Q: An asparagine on a helix, among tyrosines, a methionine and basic side chains, marks a surface of glutamine--fructose-6-phosphate aminotransferase (glmS) from Sulfurisphaera tokodaii.

The target sequence is: VIEEIKNAERVIVIGAGTSYHAGLYFSIELNRLGINSLPVIASEYYNVRSKKGDLVFAISQSGETIDVLQGIRMMRNSGAKIISLTNVIESAIARESDYKIYMRAGPEIGVAATKTFTTQLASILFILSVLKKENLKKMEK

The starting antibody Fv is: VH: EVQLVQSGAEVKKPGATVKISCKVSGGTFSSYAIHWVQQAPGKGLEWMGRINPSGGSTSYNQKFKDKATITADKSTDTAYMELSSLRSEDTAVYFCARGTSSGYTAPDSFDYWGQGTLVTVSS VL: DIQMTQSPSSVSASVGDRVTITCKASQGIDSSVAWYQQKPGKAPKLLIYAADDLQSGVPSRFSGSGSGTDFTLTISSLQPEDFATYYCQQYDDYTFGGGTKVEIK

The two are predicted to dock like this:
């Protein structure tokens, strides 16, 4: 996943509701790291034309958010690769993604689900921390 | 898992009308455009039009806009194509196919196809 | 309308051969190209979408390439079940190529 983000010509981050806001934060931080990124409200997916070289980061806790699913289908048909961030194995969005991140992956010590936005942010912060660490290594040569 | 099942073969006389059905199972009907494709005997494939089942919006190949009428019934998960004023050159196999999106903004490749319906127009 | 010129119209080949089929679009269409396989009396089957992305369940001997106007479907090692007619389709406005029949010998 990290290598895909680093190599993408553009990272399109799509989500609905609170997932959009998590995606907006991610997109802002990617741009600050020099990674071209576009946040997309899922219901407005049809306003975005994707192409080969785009990476779509789809955020949906359930993996069944219809506007996100419709958006990734259109963008995949235009040549984009899809990464999903979801909490449901074998959800529609996960099944139709090229790469999958599950928010409860790793040591899940029974944490409550309010928590959907917090878990999305935690996953995003982890990805960003790895990208920032790799960026610092490049600066040191 | 996703299946498109079309109505059976039809034999019609010139001037008649035929209505072909395409029932979708194993998926969410209203989330995907349904496209119709003509294949004349021994010929290639030609796109006829599509419908977005959610809102009922349609788009047609100009060649077929006065020949075909595409509709959908969300309560039965079935799309229909009616061909009017049949002529002998309308003899063909007609396929329905599911687009990978709702069809509002294409692009839309066709991932599942019906088995085809042969319509024969002869006097 | 965007025209898709598909060539050749037919290919005679043996099992194990590498088969290459091309489509040329009358204008740039980025990567909005699909390839379908059709056997006699059957519906087309999606093989490739977005010019080079393999549809789930399709054997890896099938591959696509190209962007812009020139697109290619390649079968790296022809199998007996691959004798069929193949169609390209651009899906900006849904036109098909004329088809390529792949025949034995």
């Amino acid at each position: 996943v990290i290598e895909e983000i680093k190599n993408a010509e553009r990272v399109i981050v799509i989500g609905a509701g609170t997932s959009y806001h998590a995606g907006l934060y991610f997109s802002i931080e990617l741009n600050r790291l020099g990674i071209n990124s576009l946040p997309v409200i899922a219901s407005e997916y049809y306003n975005v034309r994707s192409k080969k070289g785009d990476l779509v980061f789809a955020i949906s806790q359930s993996g069944e958010t219809i506007d996100v699913l419709q958006g990734i289908r259109m963008m995949r048909n235009s040549g984009a690769k899809i990464i999903s961030l979801t909490n449901v194995i074998e959800s529609a969005i996960a099944r139709e993604s090229d790469y999958k991140i599950y928010m409860r992956a790793g040591p899940e010590i029974g944490v409550a689900a309010t928590k959907t936005f917090t878990t999305q942010l935690a996953s995003i912060l982890f990805i960003l921390s790895v990208l920032k660490k790799e960026n610092l290594k490049k600066m040191e040569k | 898992e996703v299946q498109l099942v079309q109505s059976g073969a039809e034999v019609k006389k010139p001037g008649a009308t035929v209505k072909i059905s395409c029932k979708v199972s194993g998926g969410t009907f209203s989330s995907y455009a349904i496209h119709w494709v003509q294949q004349a005997p021994g010929k290639g494939l030609e796109w006829m039009g599509r419908i977005n089942p959610s809102g009922g919006s349609t788009s047609y190949n100009q060649k077929f806009k006065d020949k075909a009428t595409i509709t959908a019934d969300k309560s039965t998960d079935t799309a229909y194509m009616e061909l009017s004023s049949l002529r002998s050159e309308d003899t063909a196999v007609y396929f329905c196919a599911r687009g990978t999106s709702s069809g509002y903004t294409a692009p839309d490749s066709f991932d599942y196809w019906g088995q085809g319906t042969l319509v024969t127009v002869s006097s | 309308d965007i025209q898709m010129t598909q060539s050749p119209s037919s290919v005679s080949a043996s099992v194990g051969d590498r088969v290459t089929i091309t489509c040329k679009a009358s204008q740039g269409i980025d990567s909005s190209v699909a390839w379908y396989q059709q056997k006699p009396g059957k519906a087309p089957k999606l093989l490739i979408y977005a010019a080079d992305d393999l549809q789930s369940g399709v054997p890896s001997r099938f591959s696509g390439s190209g962007s812009g106007t020139d697109f290619t479907l390649t079968i790296s090692s022809l199998q007996p079940e691959d004798f069929a007619t193949y169609y390209c389709q651009q899906y900006d406005d849904y036109t098909f190529g004329g088809g390529t029949k792949v025949e034995i010998k």

How should I read the variants?

A: All structures and binding effects here are computed predictions, not laboratory measurements. Each variant is compared with the parent sequence, the best design so far. Binder residues are marked VH or VL and numbered sequentially along each chain. The starting Fv has no reliable placement on the target.

Q: What does VL p.Ser32Tyr do in CDR-L1?

A: It ranks as poorly as the parent sequence and is dropped. Even with the larger aromatic side chain, the Fv's placement stays uncertain.

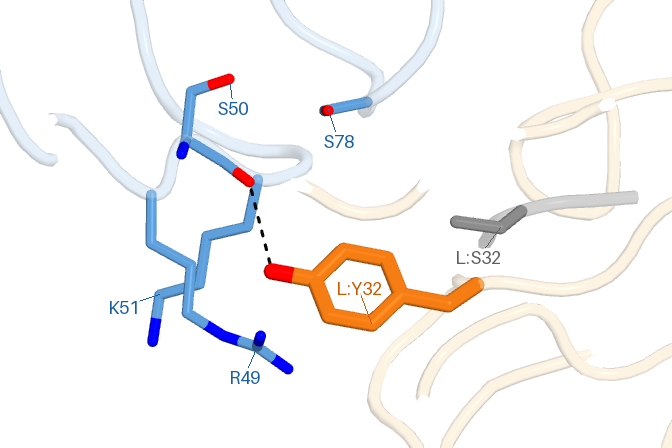
VL p.Ser32Tyr is shown with target Arg49, Ser50, Lys51 and Ser78, with the old side chain gray, the new one orange and target residues blue. Throughout, dashed lines are the polar contacts of just the one model drawn; a bond that most other predictions lack is treated as absent in the text.

Q: And VH p.Pro107Thr in CDR-H3?

A: The predicted effect is neutral, so the parent sequence stays. Removing proline should loosen the loop, but no definite binding arrangement emerges.

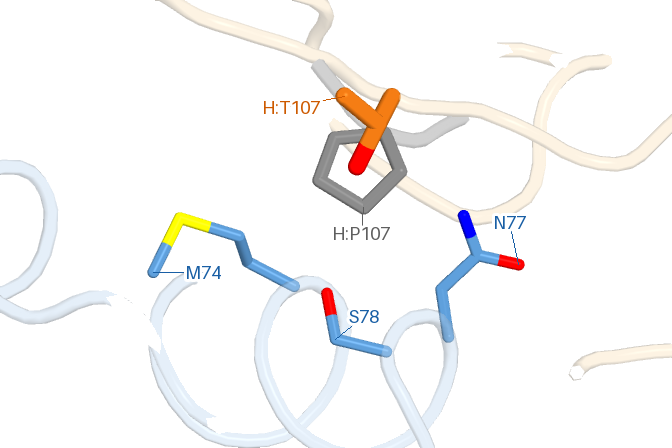
VH p.Pro107Thr appears with target Met74, Asn77 and Ser78.

Q: What about VH p.Ser109Tyr in the same loop?

A: It scores level with the parent sequence and is set aside. The placement remains too uncertain to assign contacts.

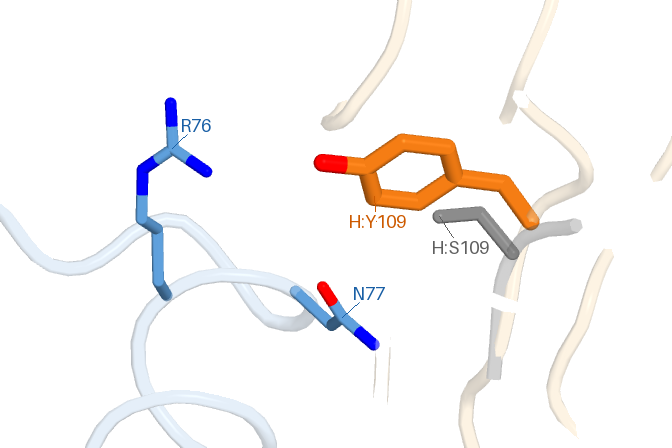
VH p.Ser109Tyr is drawn with target Arg76 and Asn77.

Q: How does VH p.Ser101Tyr/p.Ser109Tyr fare?

A: It ranks far higher and becomes the parent sequence. CDR-H3 now settles against a target helix, with VH Tyr101 against target Arg73 and Met74, and VH Tyr109 against target Asn77. An aromatic ring offers arginine and methionine a broad surface that serine lacks. Since the swap at VH 109 does nothing alone, VH Tyr101 appears necessary, though the tyrosines may cooperate.

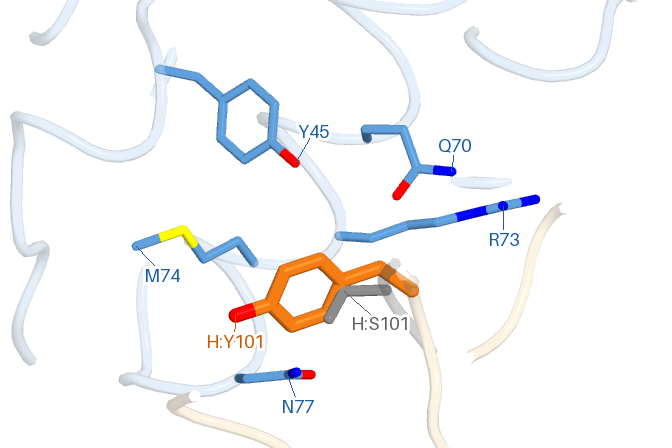
VH p.Ser101Tyr is shown with target Tyr45, Gln70, Arg73, Met74 and Asn77.

Q: What comes of VH p.Tyr101Met/p.Pro107His?

A: The modelled interface deteriorates sharply, and neither swap is kept. VH Met101 still touches target Arg73 and Met74. VH His107 keeps the backbone hydrogen bond to target Asn77, but trades proline's packing against target Arg49 and Met74 for hydrogen bonds to target Arg49 and Ser78. Losing the aromatic ring or proline's rigidity may outweigh the new contacts, but the paired swaps cannot be separated.

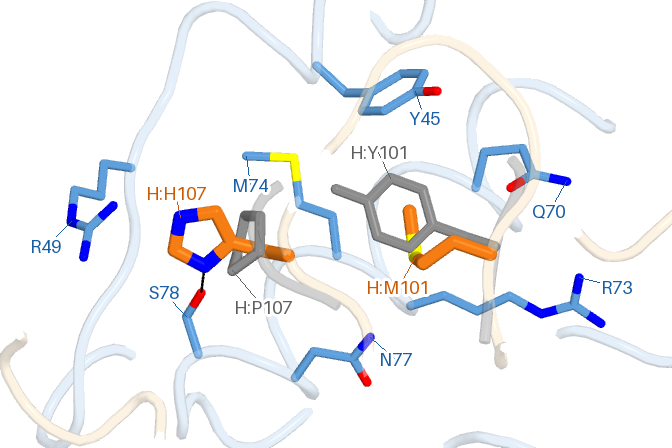
VH p.Tyr101Met/p.Pro107His appears with target residues including Arg49, Arg73, Met74, Asn77 and Ser78.

Q: And VL p.Ser32Tyr/p.Ala51Thr, in CDR-L1 and CDR-L2?

A: This variant scores slightly below the parent sequence and is dropped. VL Ser32 hydrogen-bonds to target Arg49, whereas the tyrosine lies against target Arg49, Asn77 and Ser78 and hydrogen-bonds to the backbone of target Ser50. VL 51 has no lasting target contact as either residue, so the contacts leave the decline unexplained.

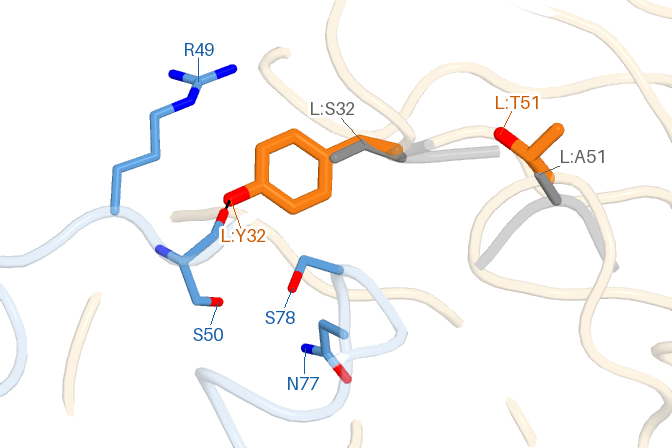
VL p.Ser32Tyr/p.Ala51Thr is drawn with target Arg49, Ser50, Asn77 and Ser78.

Q: What does VH p.Thr100Glu do in CDR-H3?

A: The predicted effect is strongly negative, so threonine stays. VH Thr100 hydrogen-bonds to target Asn77, while with glutamate the Fv no longer docks convincingly. A longer, charged side chain probably fits poorly where the small hydroxyl sits.

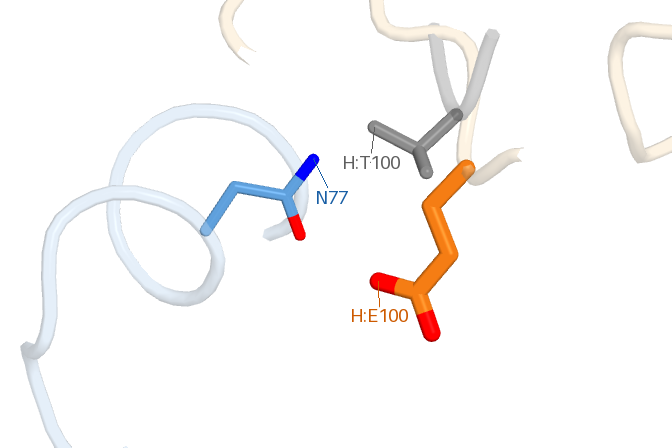
VH p.Thr100Glu is shown with target Asn77.

Q: How about VH p.Asn52Asp/VL p.Ser32Tyr?

A: The pair ranks slightly higher and becomes the parent sequence. VL Tyr32 again replaces serine's hydrogen bond with packing against target Arg49, Asn77 and Ser78 and a bond to the target Ser50 backbone. VL Ala50 gains contact with target Ser78, while VL Ser31 leaves target Lys52. VH 52, in CDR-H2, has no stable target contact before or after. The tyrosine's reach looks the likelier cause, though this variant does not isolate it.

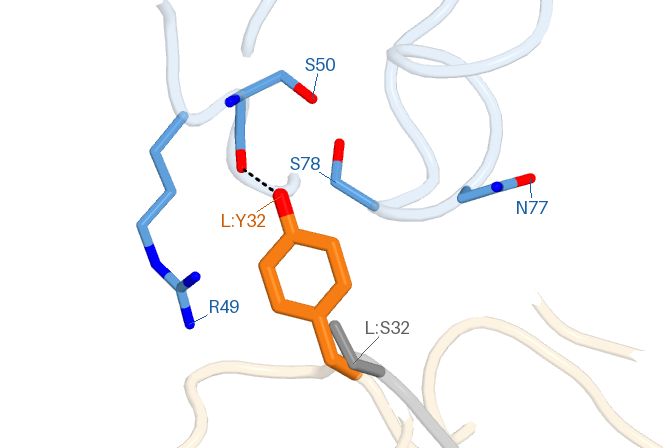
VL p.Ser32Tyr appears with target Arg49, Ser50, Asn77 and Ser78.

Q: What happens with VH p.Thr105Lys in CDR-H3?

A: It is computed to be slightly favorable and is carried forward. Neither side chain engages the target consistently. Elsewhere, VL Asp30 gains contact with target Lys51, but any link to the swap is unclear.

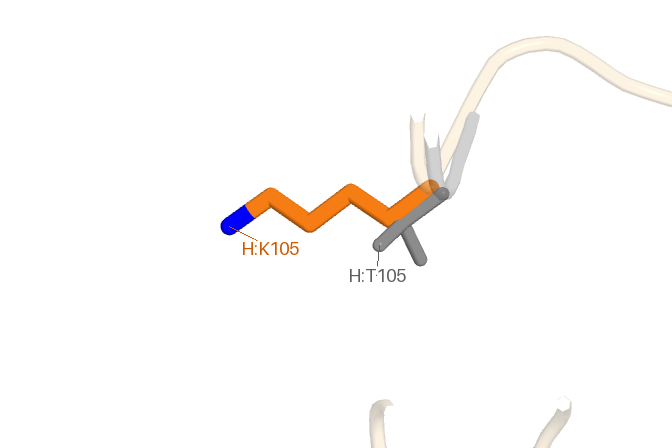
VH p.Thr105Lys is shown with no target residue near enough to draw.

Q: And the reversal, VH p.Asp52Asn?

A: It ranks about the same, so aspartate remains. Neither residue holds a target contact, although some CDR-H3 contacts shift around target Tyr45 and Gln70. This suggests that VL Tyr32 supplies the earlier paired gain, and that VL Thr51 may be the burden in its other pairing.

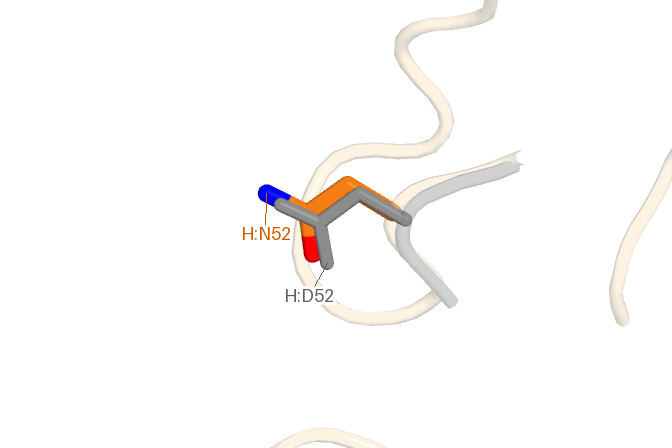
VH p.Asp52Asn appears without any target residue in drawing range.

Q: What does VH p.Tyr104His change in CDR-H3?

A: The predicted effect is about neutral, and tyrosine is retained. Either ring rests against target Tyr46, so the smaller one apparently suffices.

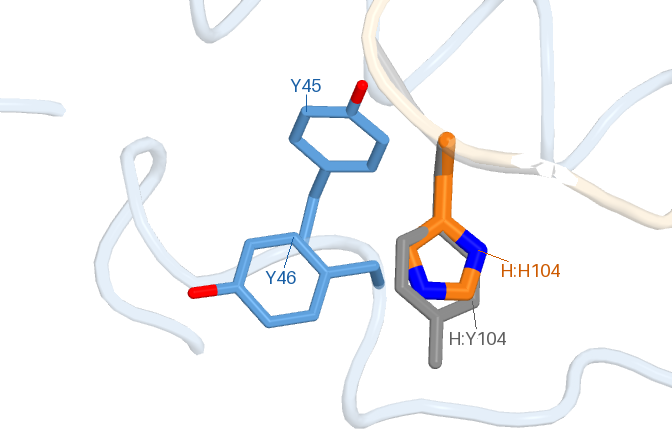
VH p.Tyr104His is drawn with target Tyr45 and Tyr46.

Q: How does VH p.Tyr109Leu fare?

A: The modelled interface improves slightly, and leucine enters the parent sequence. Like tyrosine, it sits against target Asn77. VH Tyr101 now also reaches target Tyr45, while VL Tyr32 loses touch with target Asn77. A more compact hydrophobic side chain may let the loop settle better.

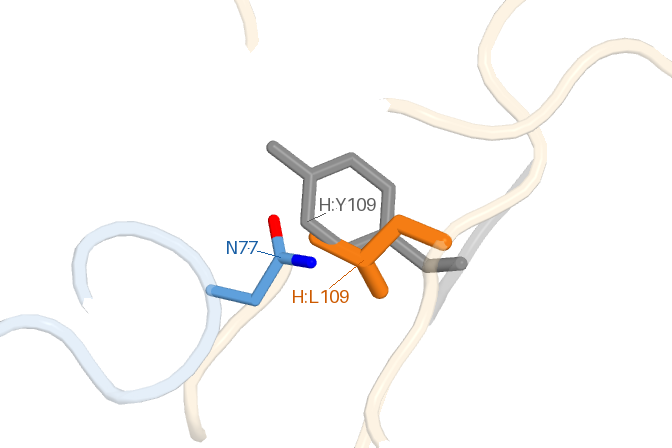
VH p.Tyr109Leu is shown with target Asn77.

Q: What about VH p.Gly103Trp in that loop?

A: It scores far below the parent sequence and is dropped. Glycine only grazes target Tyr45, whereas tryptophan presses against target Tyr45 and Tyr46. However, VH Tyr104 loses target Tyr46, and VH Pro107 loses both its contact with target Met74 and its backbone hydrogen bond to target Asn77. Added bulk or reduced backbone freedom probably displaces the loop.

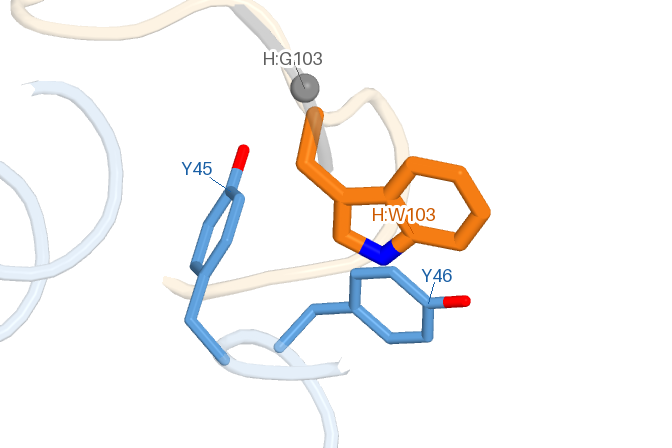
VH p.Gly103Trp appears with target Tyr45 and Tyr46.

Q: And VH p.Tyr101Leu?

A: This swap is computed to be strongly unfavorable, so tyrosine stays. Leucine keeps target Arg73 and Met74 but misses target Tyr45. VH Tyr32 also loses its hydrogen bond and packing with target Arg73, and VH Lys105 replaces VH Tyr104 against target Tyr46. Together with the methionine variant, this suggests that the position needs tyrosine's shape as well as hydrophobicity.

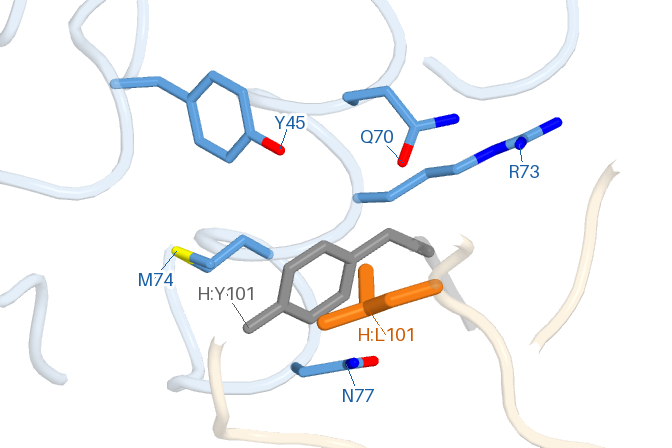
VH p.Tyr101Leu is drawn with target Tyr45, Gln70, Arg73, Met74 and Asn77.

Q: Which design is best overall?

A: Relative to the start, it carries VH p.Asn52Asp/p.Ser101Tyr/p.Thr105Lys/p.Ser109Leu and VL p.Ser32Tyr. It ranks far higher than the starting Fv, with a confidently predicted interface.

Its sequence is: VH: EVQLVQSGAEVKKPGATVKISCKVSGGTFSSYAIHWVQQAPGKGLEWMGRIDPSGGSTSYNQKFKDKATITADKSTDTAYMELSSLRSEDTAVYFCARGTYSGYKAPDLFDYWGQGTLVTVSS VL: DIQMTQSPSSVSASVGDRVTITCKASQGIDSYVAWYQQKPGKAPKLLIYAADDLQSGVPSRFSGSGSGTDFTLTISSLQPEDFATYYCQQYDDYTFGGGTKVEIK

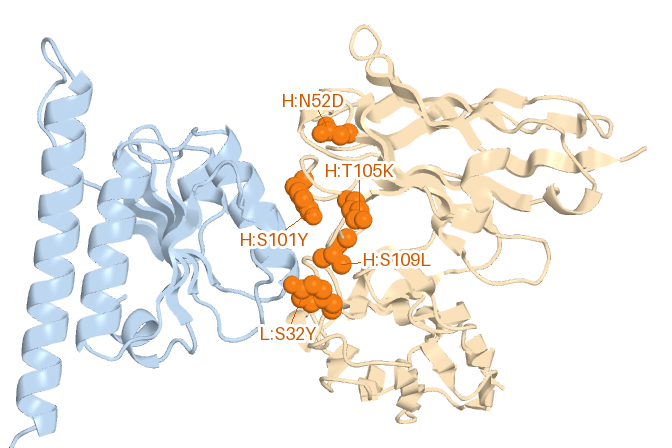
The whole final complex shows the target in pale blue, the binder in pale orange and side chains that differ from the start as orange spheres.

Q: What does this target want from a binder?

A: The predictions favor a CDR-H3 fitted to the target's helices, with VH Tyr101 across target Tyr45, Arg73 and Met74, and VH Tyr32 also holding target Arg73. Around target Asn77, they favor a small hydrogen-bonding threonine at VH 100, the backbone of VH Pro107, a compact leucine at VH 109 and the ring of VL Tyr91. Either tyrosine or histidine at VH 104 covers target Tyr46.

At the target's basic loop, they favor VL Tyr32 once CDR-H3 is anchored. Acidic residues present from the start complement that loop, with VL Asp30 and Asp92 forming salt bridges to target Arg49, and VL Asp52 and Asp53 to target Lys52.

The predictions argue against glutamate at VH 100, tryptophan in place of VH Gly103, and a nonaromatic hydrophobic replacement for VH Tyr101, even when a swap brings new contacts.